# Fitting a helical minibinder to an archaeal chemotaxis methylesterase

A surface that mixes hydrophobic side chains with lysines and arginines poses a chemical problem: a binder must cover the nonpolar atoms while leaving charged and polar groups with partners or access to water. Here that surface belonged to an archaeal chemotaxis response regulator protein-glutamate methylesterase.

Target sequence, possibly a single domain: MALNILIAEDNAFTSLQYNRILEKEGHKVVITKDGEECLQKYKDEKKKNMKKSQAEDPFDVVVLDQSMPKKTGKQVANEILKSTPNQRIIFASAYALGSDNSLTENFKDKVEFLQKPFSLKKLVRQIGN

Starting minibinder, 63 residues: SKEEQIAALKKEFEEIMDKALDIIAEIIKKPDSPEDEKLELKLVKEIQEAGERFEARVRKVLQ

Backbone model:
């Protein structure tokens, strides 16, 4: 089933691999390089949906790297969930959960987590399943 | 021209990457196996190394 996917990832080779593997799986992928670009793209797509008598979230899933320039994954998720409470979000984090209590506490039942390092297979399966 | 050289280098990298990703896409369809996980890891490393070579060659062209 084809999904519309928004990805925020600042590493160019990582984002290129994500884009290409997810396209090979039949998905539509939008790559953004930082949190500000991600939010702007999300807002633009939400506006387009509202003009079409809206209905659904602008993307089927948003994949957020936790560490990004300009806005963190946490900041981006907070903004998205304020306006779109049911948006499916996957956090990609290199980090052990113990010392980032605010991230896990605020989002524990609202978002999905992928712990880095993860394979492309794991990413594809998380998104499509 | 510099633009033509960079475009050729990009095409070389993308061919390496796409061949590796075709194999990974087939691995994704299969049940989990340690052998396929090792293969995927190797292929991702090969893509990364090809990308690093591409970037280094582009920097030389732009000097």
């Amino acid at each position: 089933m084809a999904l519309n996917i928004l990805i925020a990832e600042d590493n160019a080779f990582t984002s290129l691999q994500y884009n290409r593997i997810l396209e090979k799986e039949g998905h539509k992928v939008v790559i953004t390089k930082d949190g500000e670009e991600c939010l702007q793209k999300y807002k633009d797509e939400k506006k387009k949906n509202m003009k079409k008598s809206q209905a659904e979230d602008p993307f089927d899933v948003v994949v957020l790297d936790q560490s990004m320039p300009k806005k963190t994954g946490k900041q981006v998720a907070n903004e998205i969930l304020k306006s779109t409470p049911n948006q499916r979000i996957i956090f990609a984090s290199a980090y052990a959960l113990g010392s980032d209590n605010s991230l896990t506490e605020n989002f524990k039942d609202k978002v999905e987590f992928l712990q880095k390092p993860f394979s492309l297979k794991k990413l594809v399966r998380q998104i499509g399943n | 021209s510099k633009e033509e050289q960079i475009a050729a280098l990009k095409k070389e990298f993308e061919e390496i990457m796409d061949k590796a990703l075709d194999i990974i896409a087939e691995i994704i369809k299969k049940p989990d196996s340690p052998e396929d996980e090792k293969l995927e890891l190797k292929l991702v490393k090969e893509i990364q190394e090809a990308g690093e070579r591409f970037e280094a060659r582009v920097r030389k062209v732009l000097q």

All structures and binding outcomes described here were computed, and none came from an experiment. Each mutant was built from, and compared with, the best design so far, called the working design. Replacements were always in the binder, which met the target through two helices and their connecting loop.

## The first helix and the target's helical face

Replacing Glu14 with Asn and Ile28 with Met gave a mutant predicted to bind worse. At position 14, a salt bridge to target Arg20 became a hydrogen bond. Met28 still lay against target Ile21, Lys121 and Val124 and reached Glu25, but the backbone hydrogen bonds from binder positions 28 and 30 to target Arg125 disappeared. Either replacement could have been responsible, and neither was kept.

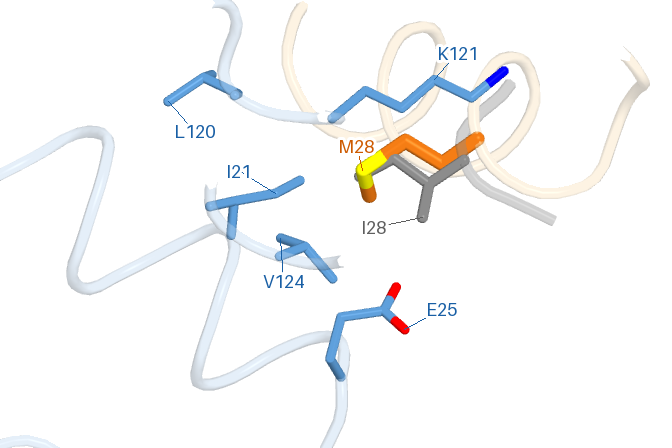
Ile28 to Met, with the old side chain in gray, the new in orange, and target Ile21, Glu25, Leu120, Lys121 and Val124 in blue. The close-ups each come from a single predicted structure, whose polar contacts are dashed; the text counts only contacts that most of the models share.

Phe13 to Asn, with Ile47 to Lys in the second helix, was predicted to be very harmful. Binder Phe13 had rested against target Phe13 and Leu16, and Ile47 against target Gln17. The mutant could not be placed reliably on the target, plausibly because hydrophobic contacts on both helices had been given up for polar side chains.

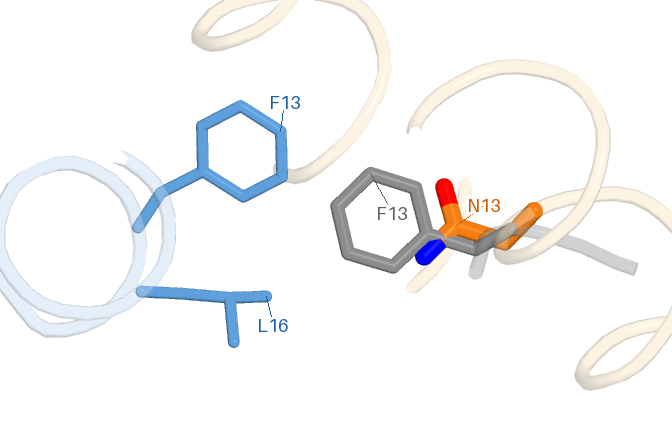
Binder Phe13 to Asn, with target Phe13 and Leu16.

The mutant carrying Asp18 to His and Ala25 to Gly was expected to be a weaker binder. Asp18 had formed a salt bridge with target Arg20, whereas histidine found no lasting partner, and the bridge from binder Glu14 also vanished. Position 25 only grazed the target in either form, although glycine may have destabilized the helix.

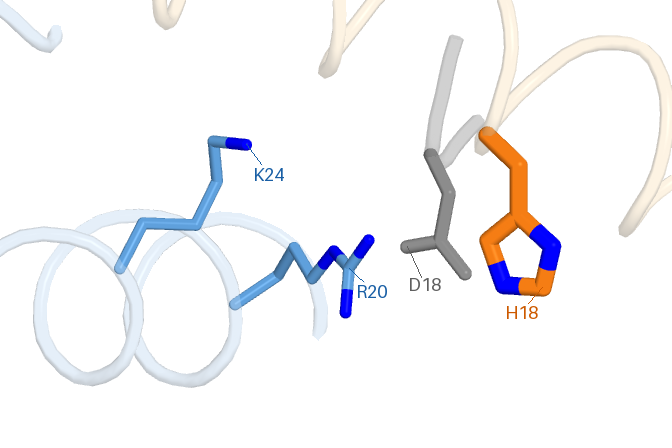
Asp18 to His, with target Arg20 and Lys24.

With Met17 to Ala and Asp22 to Asn, the design was predicted to bind better. Methionine had lain across target Leu16 and Arg20, while alanine only brushed Leu16. Asn22 hydrogen-bonded to target Lys24 in place of a salt bridge. Some neighboring contacts also lapsed, but binder Leu21 gained target Gln17 and Ile28 gained target Leu120, suggesting that the helix settled differently with less bulk. This mutant became the working design.

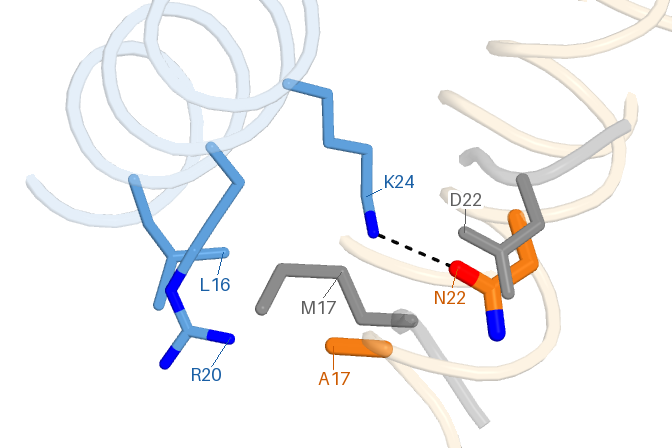
Met17 to Ala and Asp22 to Asn, with target Leu16, Arg20 and Lys24.

Phe13 to Leu, combined with Asn22 back to Asp, was predicted to be harmful. Leucine retained contact with target Phe13 but not Leu16, and binder Ile28 lost target Leu120. Asp22 recovered its salt bridge to target Lys24 without rescuing the mutant. The smaller leucine may have covered the hydrophobic patch less fully than the ring.

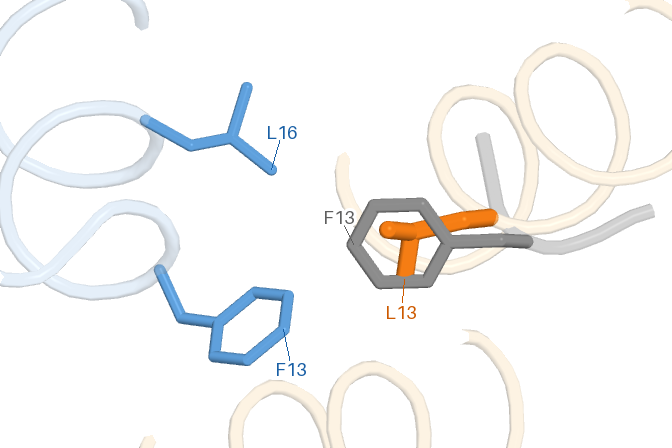
Binder Phe13 to Leu, with target Phe13 and Leu16.

## Contacts across both helices

A mutant with Asn22 to Ala and Glu40 to Arg was predicted to bind far worse. No dependable bound arrangement emerged. Alanine could not supply the hydrogen bond to target Lys24. Glu40, in the second helix, had hydrogen-bonded to the backbone of target Leu120 and Lys121 at the start of a helix. Such sites generally favor negative charge, so arginine was probably a poor match.

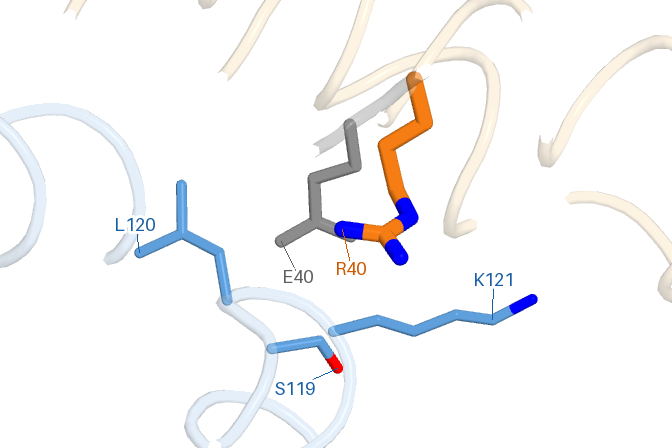
Glu40 to Arg, with target Ser119, Leu120 and Lys121.

Ala17 to Glu and Glu55 to Ala together yielded what was expected to be a much weaker binder. Its position on the target was uncertain. Glutamate at 17 would have put a charge beside hydrophobic target Leu16, while alanine at 55 shortened a second-helix side chain that had leaned on target Phe13. Either could have contributed.

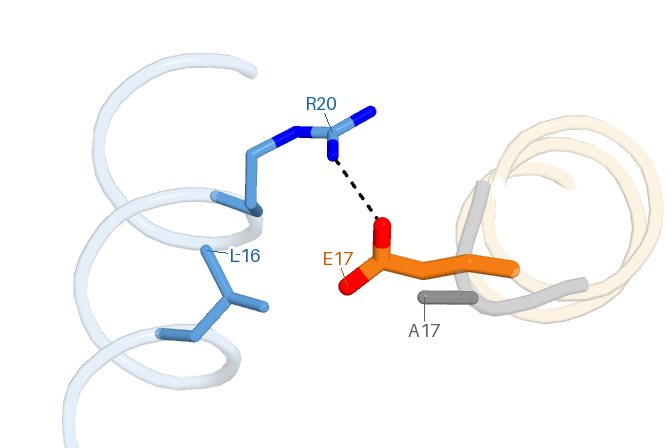
Ala17 to Glu, with target Leu16 and Arg20.

Pairing Glu40 to Leu with Gln48 to Phe was predicted to be very harmful. Phe48 kept the glutamine's contact with target Phe13 and added Thr14. Leu40, however, only skimmed target Ser119 and Lys121, and its side chain could not accept hydrogen bonds from the backbone. The added aromatic contact apparently did not offset that loss.

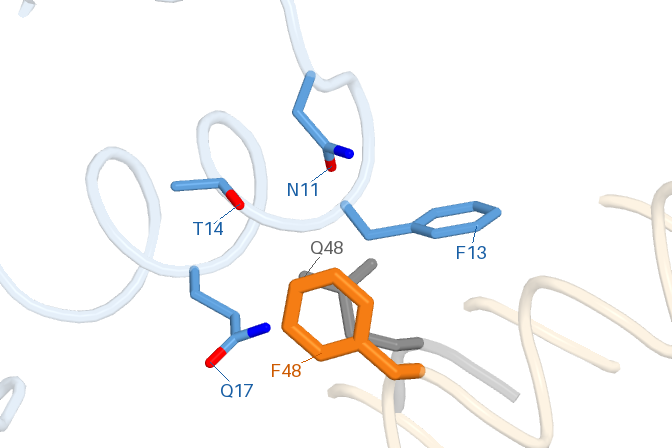
Gln48 to Phe, with target Asn11, Phe13, Thr14 and Gln17.

Leu21 to Met, with Lys30 to Asn in the loop, was predicted to be harmless but offered no gain. Methionine covered target Gln17, Arg20 and Ile21 as leucine had, consistent with their similar size and hydrophobicity. Position 30 still bonded to target Lys121 through its backbone, which did not require lysine. The working design stayed unchanged.

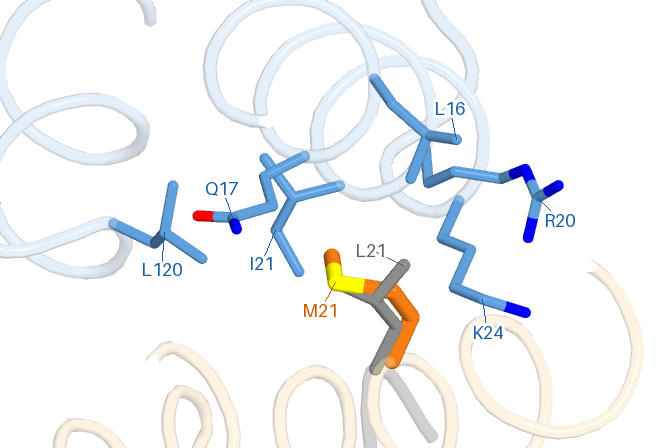
Leu21 to Met, with target residues including Gln17, Arg20 and Ile21.

Changing Ile28 to Glu and Glu40 to Asn made predicted binding far worse. The mutant had no well-defined placement. Ile28 had nestled among target Ile21, Leu120, Lys121 and Val124, a largely nonpolar setting where a carboxylate would probably be costly to bury. Asn40 also removed the negative charge facing the target backbone.

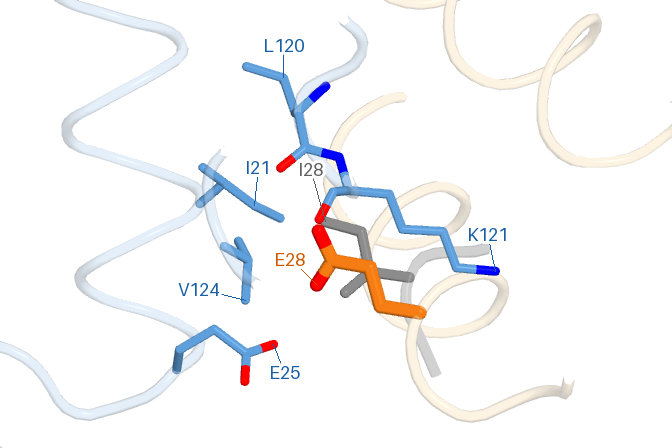
Ile28 to Glu, with target Ile21, Glu25, Leu120, Lys121 and Val124.

## The second helix and the loops

The mutant with Val44 to Gln and Gln48 to Pro was expected to be a stronger binder. Valine had scarcely reached target Gln17 and Leu120. Gln44 lay against both and Ser119, and hydrogen-bonded to the backbone of target Phe118 and Leu120, while its own backbone bonded to Gln17. Binder Leu41 gained contact with target Phe118 and Ser119, and Glu37 formed a salt bridge with target Lys122. Pro48 still touched target Phe13. The reach and polar tip of Gln44 offered the likelier explanation, although it was not tested alone. Both replacements entered the working design.

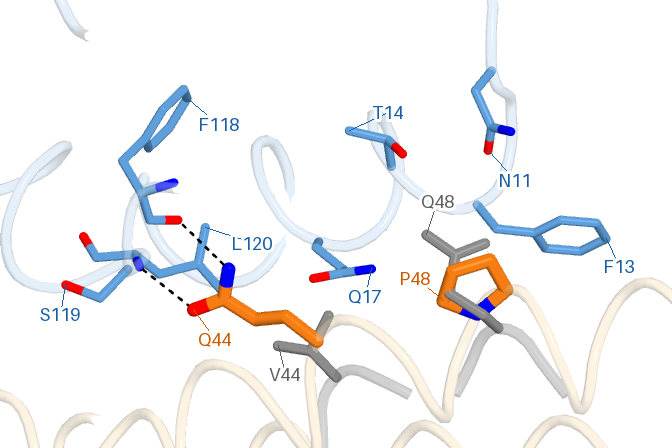
Val44 to Gln and Gln48 to Pro, with target residues including Phe13, Gln17, Phe118, Ser119 and Leu120.

Ile27 to Met, near the end of the first helix, and Lys30 to Leu were together predicted to be harmful. Their backbones gained hydrogen bonds to target Lys121 and Arg125, respectively. Meanwhile, binder Gln44 lost its packing against target Gln17, as did Pro48 against target Phe13. Closer contact near the loop may have come at the second helix's expense.

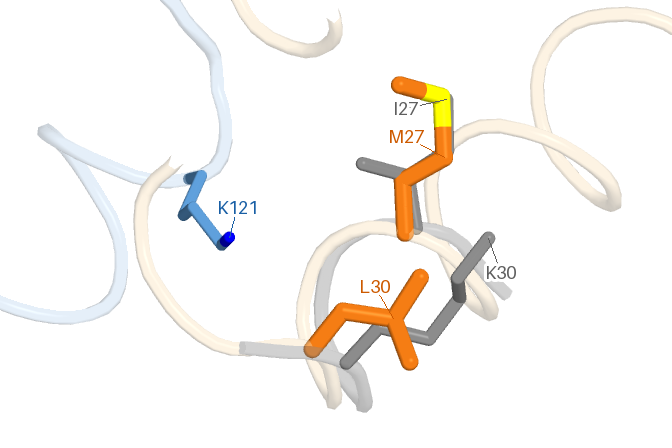
Lys30 to Leu and Ile27 to Met, with target Lys121.

## The aromatic patch

With Phe13 to Glu and Ile24 to Met, the design was predicted to bind far worse. Met24 preserved contact with target Leu120, but Glu13 hardly met target Phe13 and lost Leu16. Binder Gln44 also lost its hydrogen bond to target Leu120, although Glu40 gained one there. A charged side chain was probably ill suited to the patch the ring had covered.

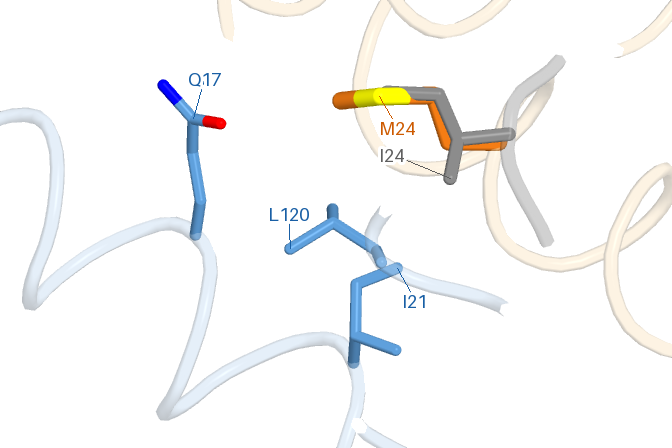
Ile24 to Met, with target Gln17, Ile21 and Leu120.

The combination of Phe13 to Tyr and Pro31 to Tyr was expected to give a much weaker binder. Tyr13 still met target Phe13 and Leu16, whereas Tyr31, in the loop, lost proline's backbone hydrogen bond to target Lys121. Binder Glu37, Leu41 and Gln44 also lost contacts. An altered loop or a poorly accommodated hydroxyl was possible, but the contacts did not clearly explain so large a decline.

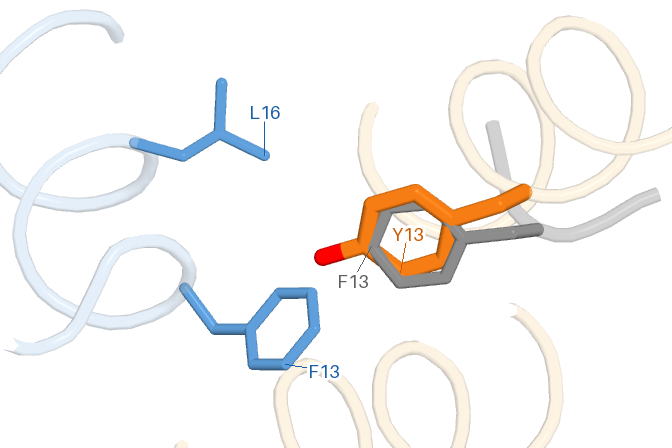
Binder Phe13 to Tyr, with target Phe13 and Leu16.

## The center of the interface and the target backbone

Leu21 to Lys with Ala25 to Leu was predicted to be very harmful. No reliable complex was obtained. Judging from the working design, lysine would have brought positive charge against target Arg20 and hydrophobic Ile21, while leucine at 25 might have crowded target Lys24, which alanine already touched.

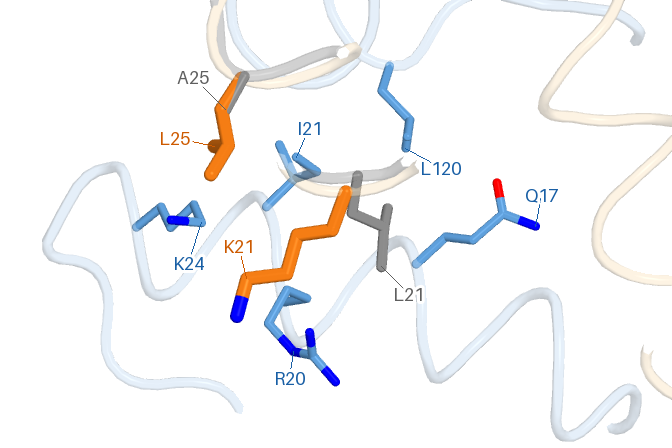
Leu21 to Lys and Ala25 to Leu, overlaid on the working design's pose, with target Gln17, Arg20, Ile21, Lys24 and Leu120.

The mutant bearing Leu21 to Thr and Glu40 to Gly was predicted to bind worse. The shorter threonine kept target Arg20 and Ile21 but no longer reached Gln17. Glycine gave up glutamate's hydrogen bonds to target Ser119 and the Lys121 backbone, and binder Glu37 lost its salt bridge. Both helices seemed to have lost useful reach.

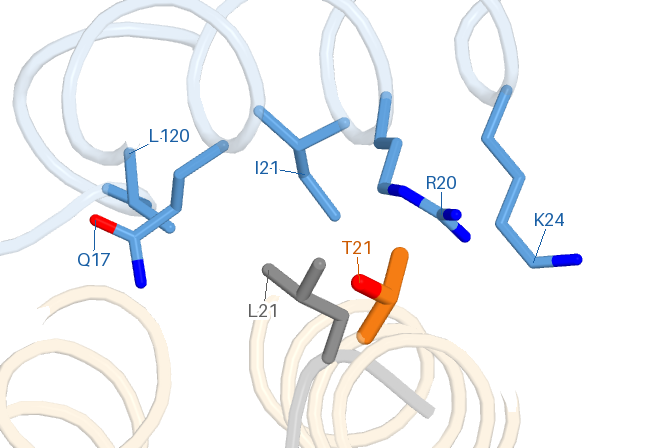
Leu21 to Thr, with target Gln17, Arg20, Ile21, Lys24 and Leu120.

Glu40 to Asp, together with Pro48 back to Gln, was predicted to be helpful. Asp40 lay against target Ser119 and Leu120, trading the hydrogen bond to Ser119 for one to the Leu120 backbone while keeping that to Lys121. Gln48 maintained contact with target Phe13. The shorter acid may have capped the target helix more neatly, and removing proline may have relieved strain in the binder's helix. Both replacements were kept.

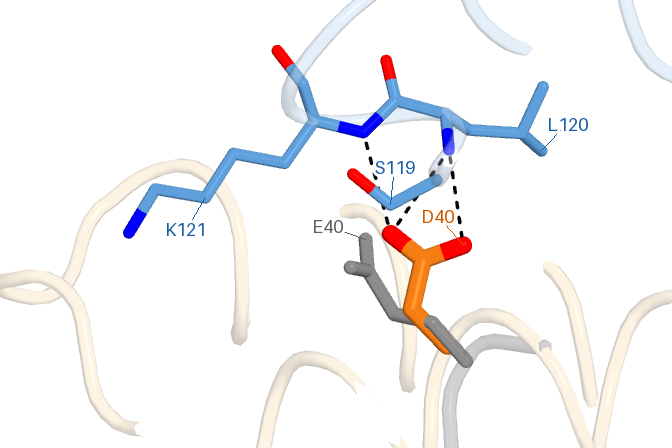
Glu40 to Asp, with target Ser119, Leu120 and Lys121.

## The whole interface

This mutant was the best design overall and was predicted to bind far better than the start. Its net replacements were Met17 to Ala, Asp22 to Asn, Glu40 to Asp and Val44 to Gln.

Final sequence: SKEEQIAALKKEFEEIADKALNIIAEIIKKPDSPEDEKLDLKLQKEIQEAGERFEARVRKVLQ

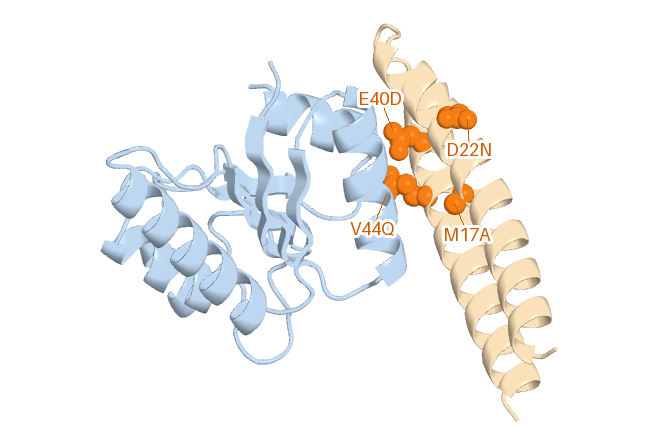
The final complex, with the target in pale blue, the binder in pale orange and side chains that differ from the start as orange spheres.

Because replacements came in pairs, preferences at single positions remained inferences. Along the binder's first helix, the predictions favored phenylalanine at 13 against target Phe13 and Leu16, leucine or methionine at 21, and isoleucines at 24 and 28 over the patch formed by target Ile21, Leu120 and Val124. They also favored a small alanine at 17 together with a neutral amide at 22. Acids at 14 and 18 met target Arg20, and binder Asp32, never varied, met target Lys121 and Arg125.

On the second helix, the predictions favored polar partners for the target backbone: an acid at 40, with aspartate in the best design, and glutamine at 44. They argued against removing the acid at 40, placing charges at 13, 17, 21 or 28, or adding large side chains to the loop at the risk of disturbing second-helix contacts.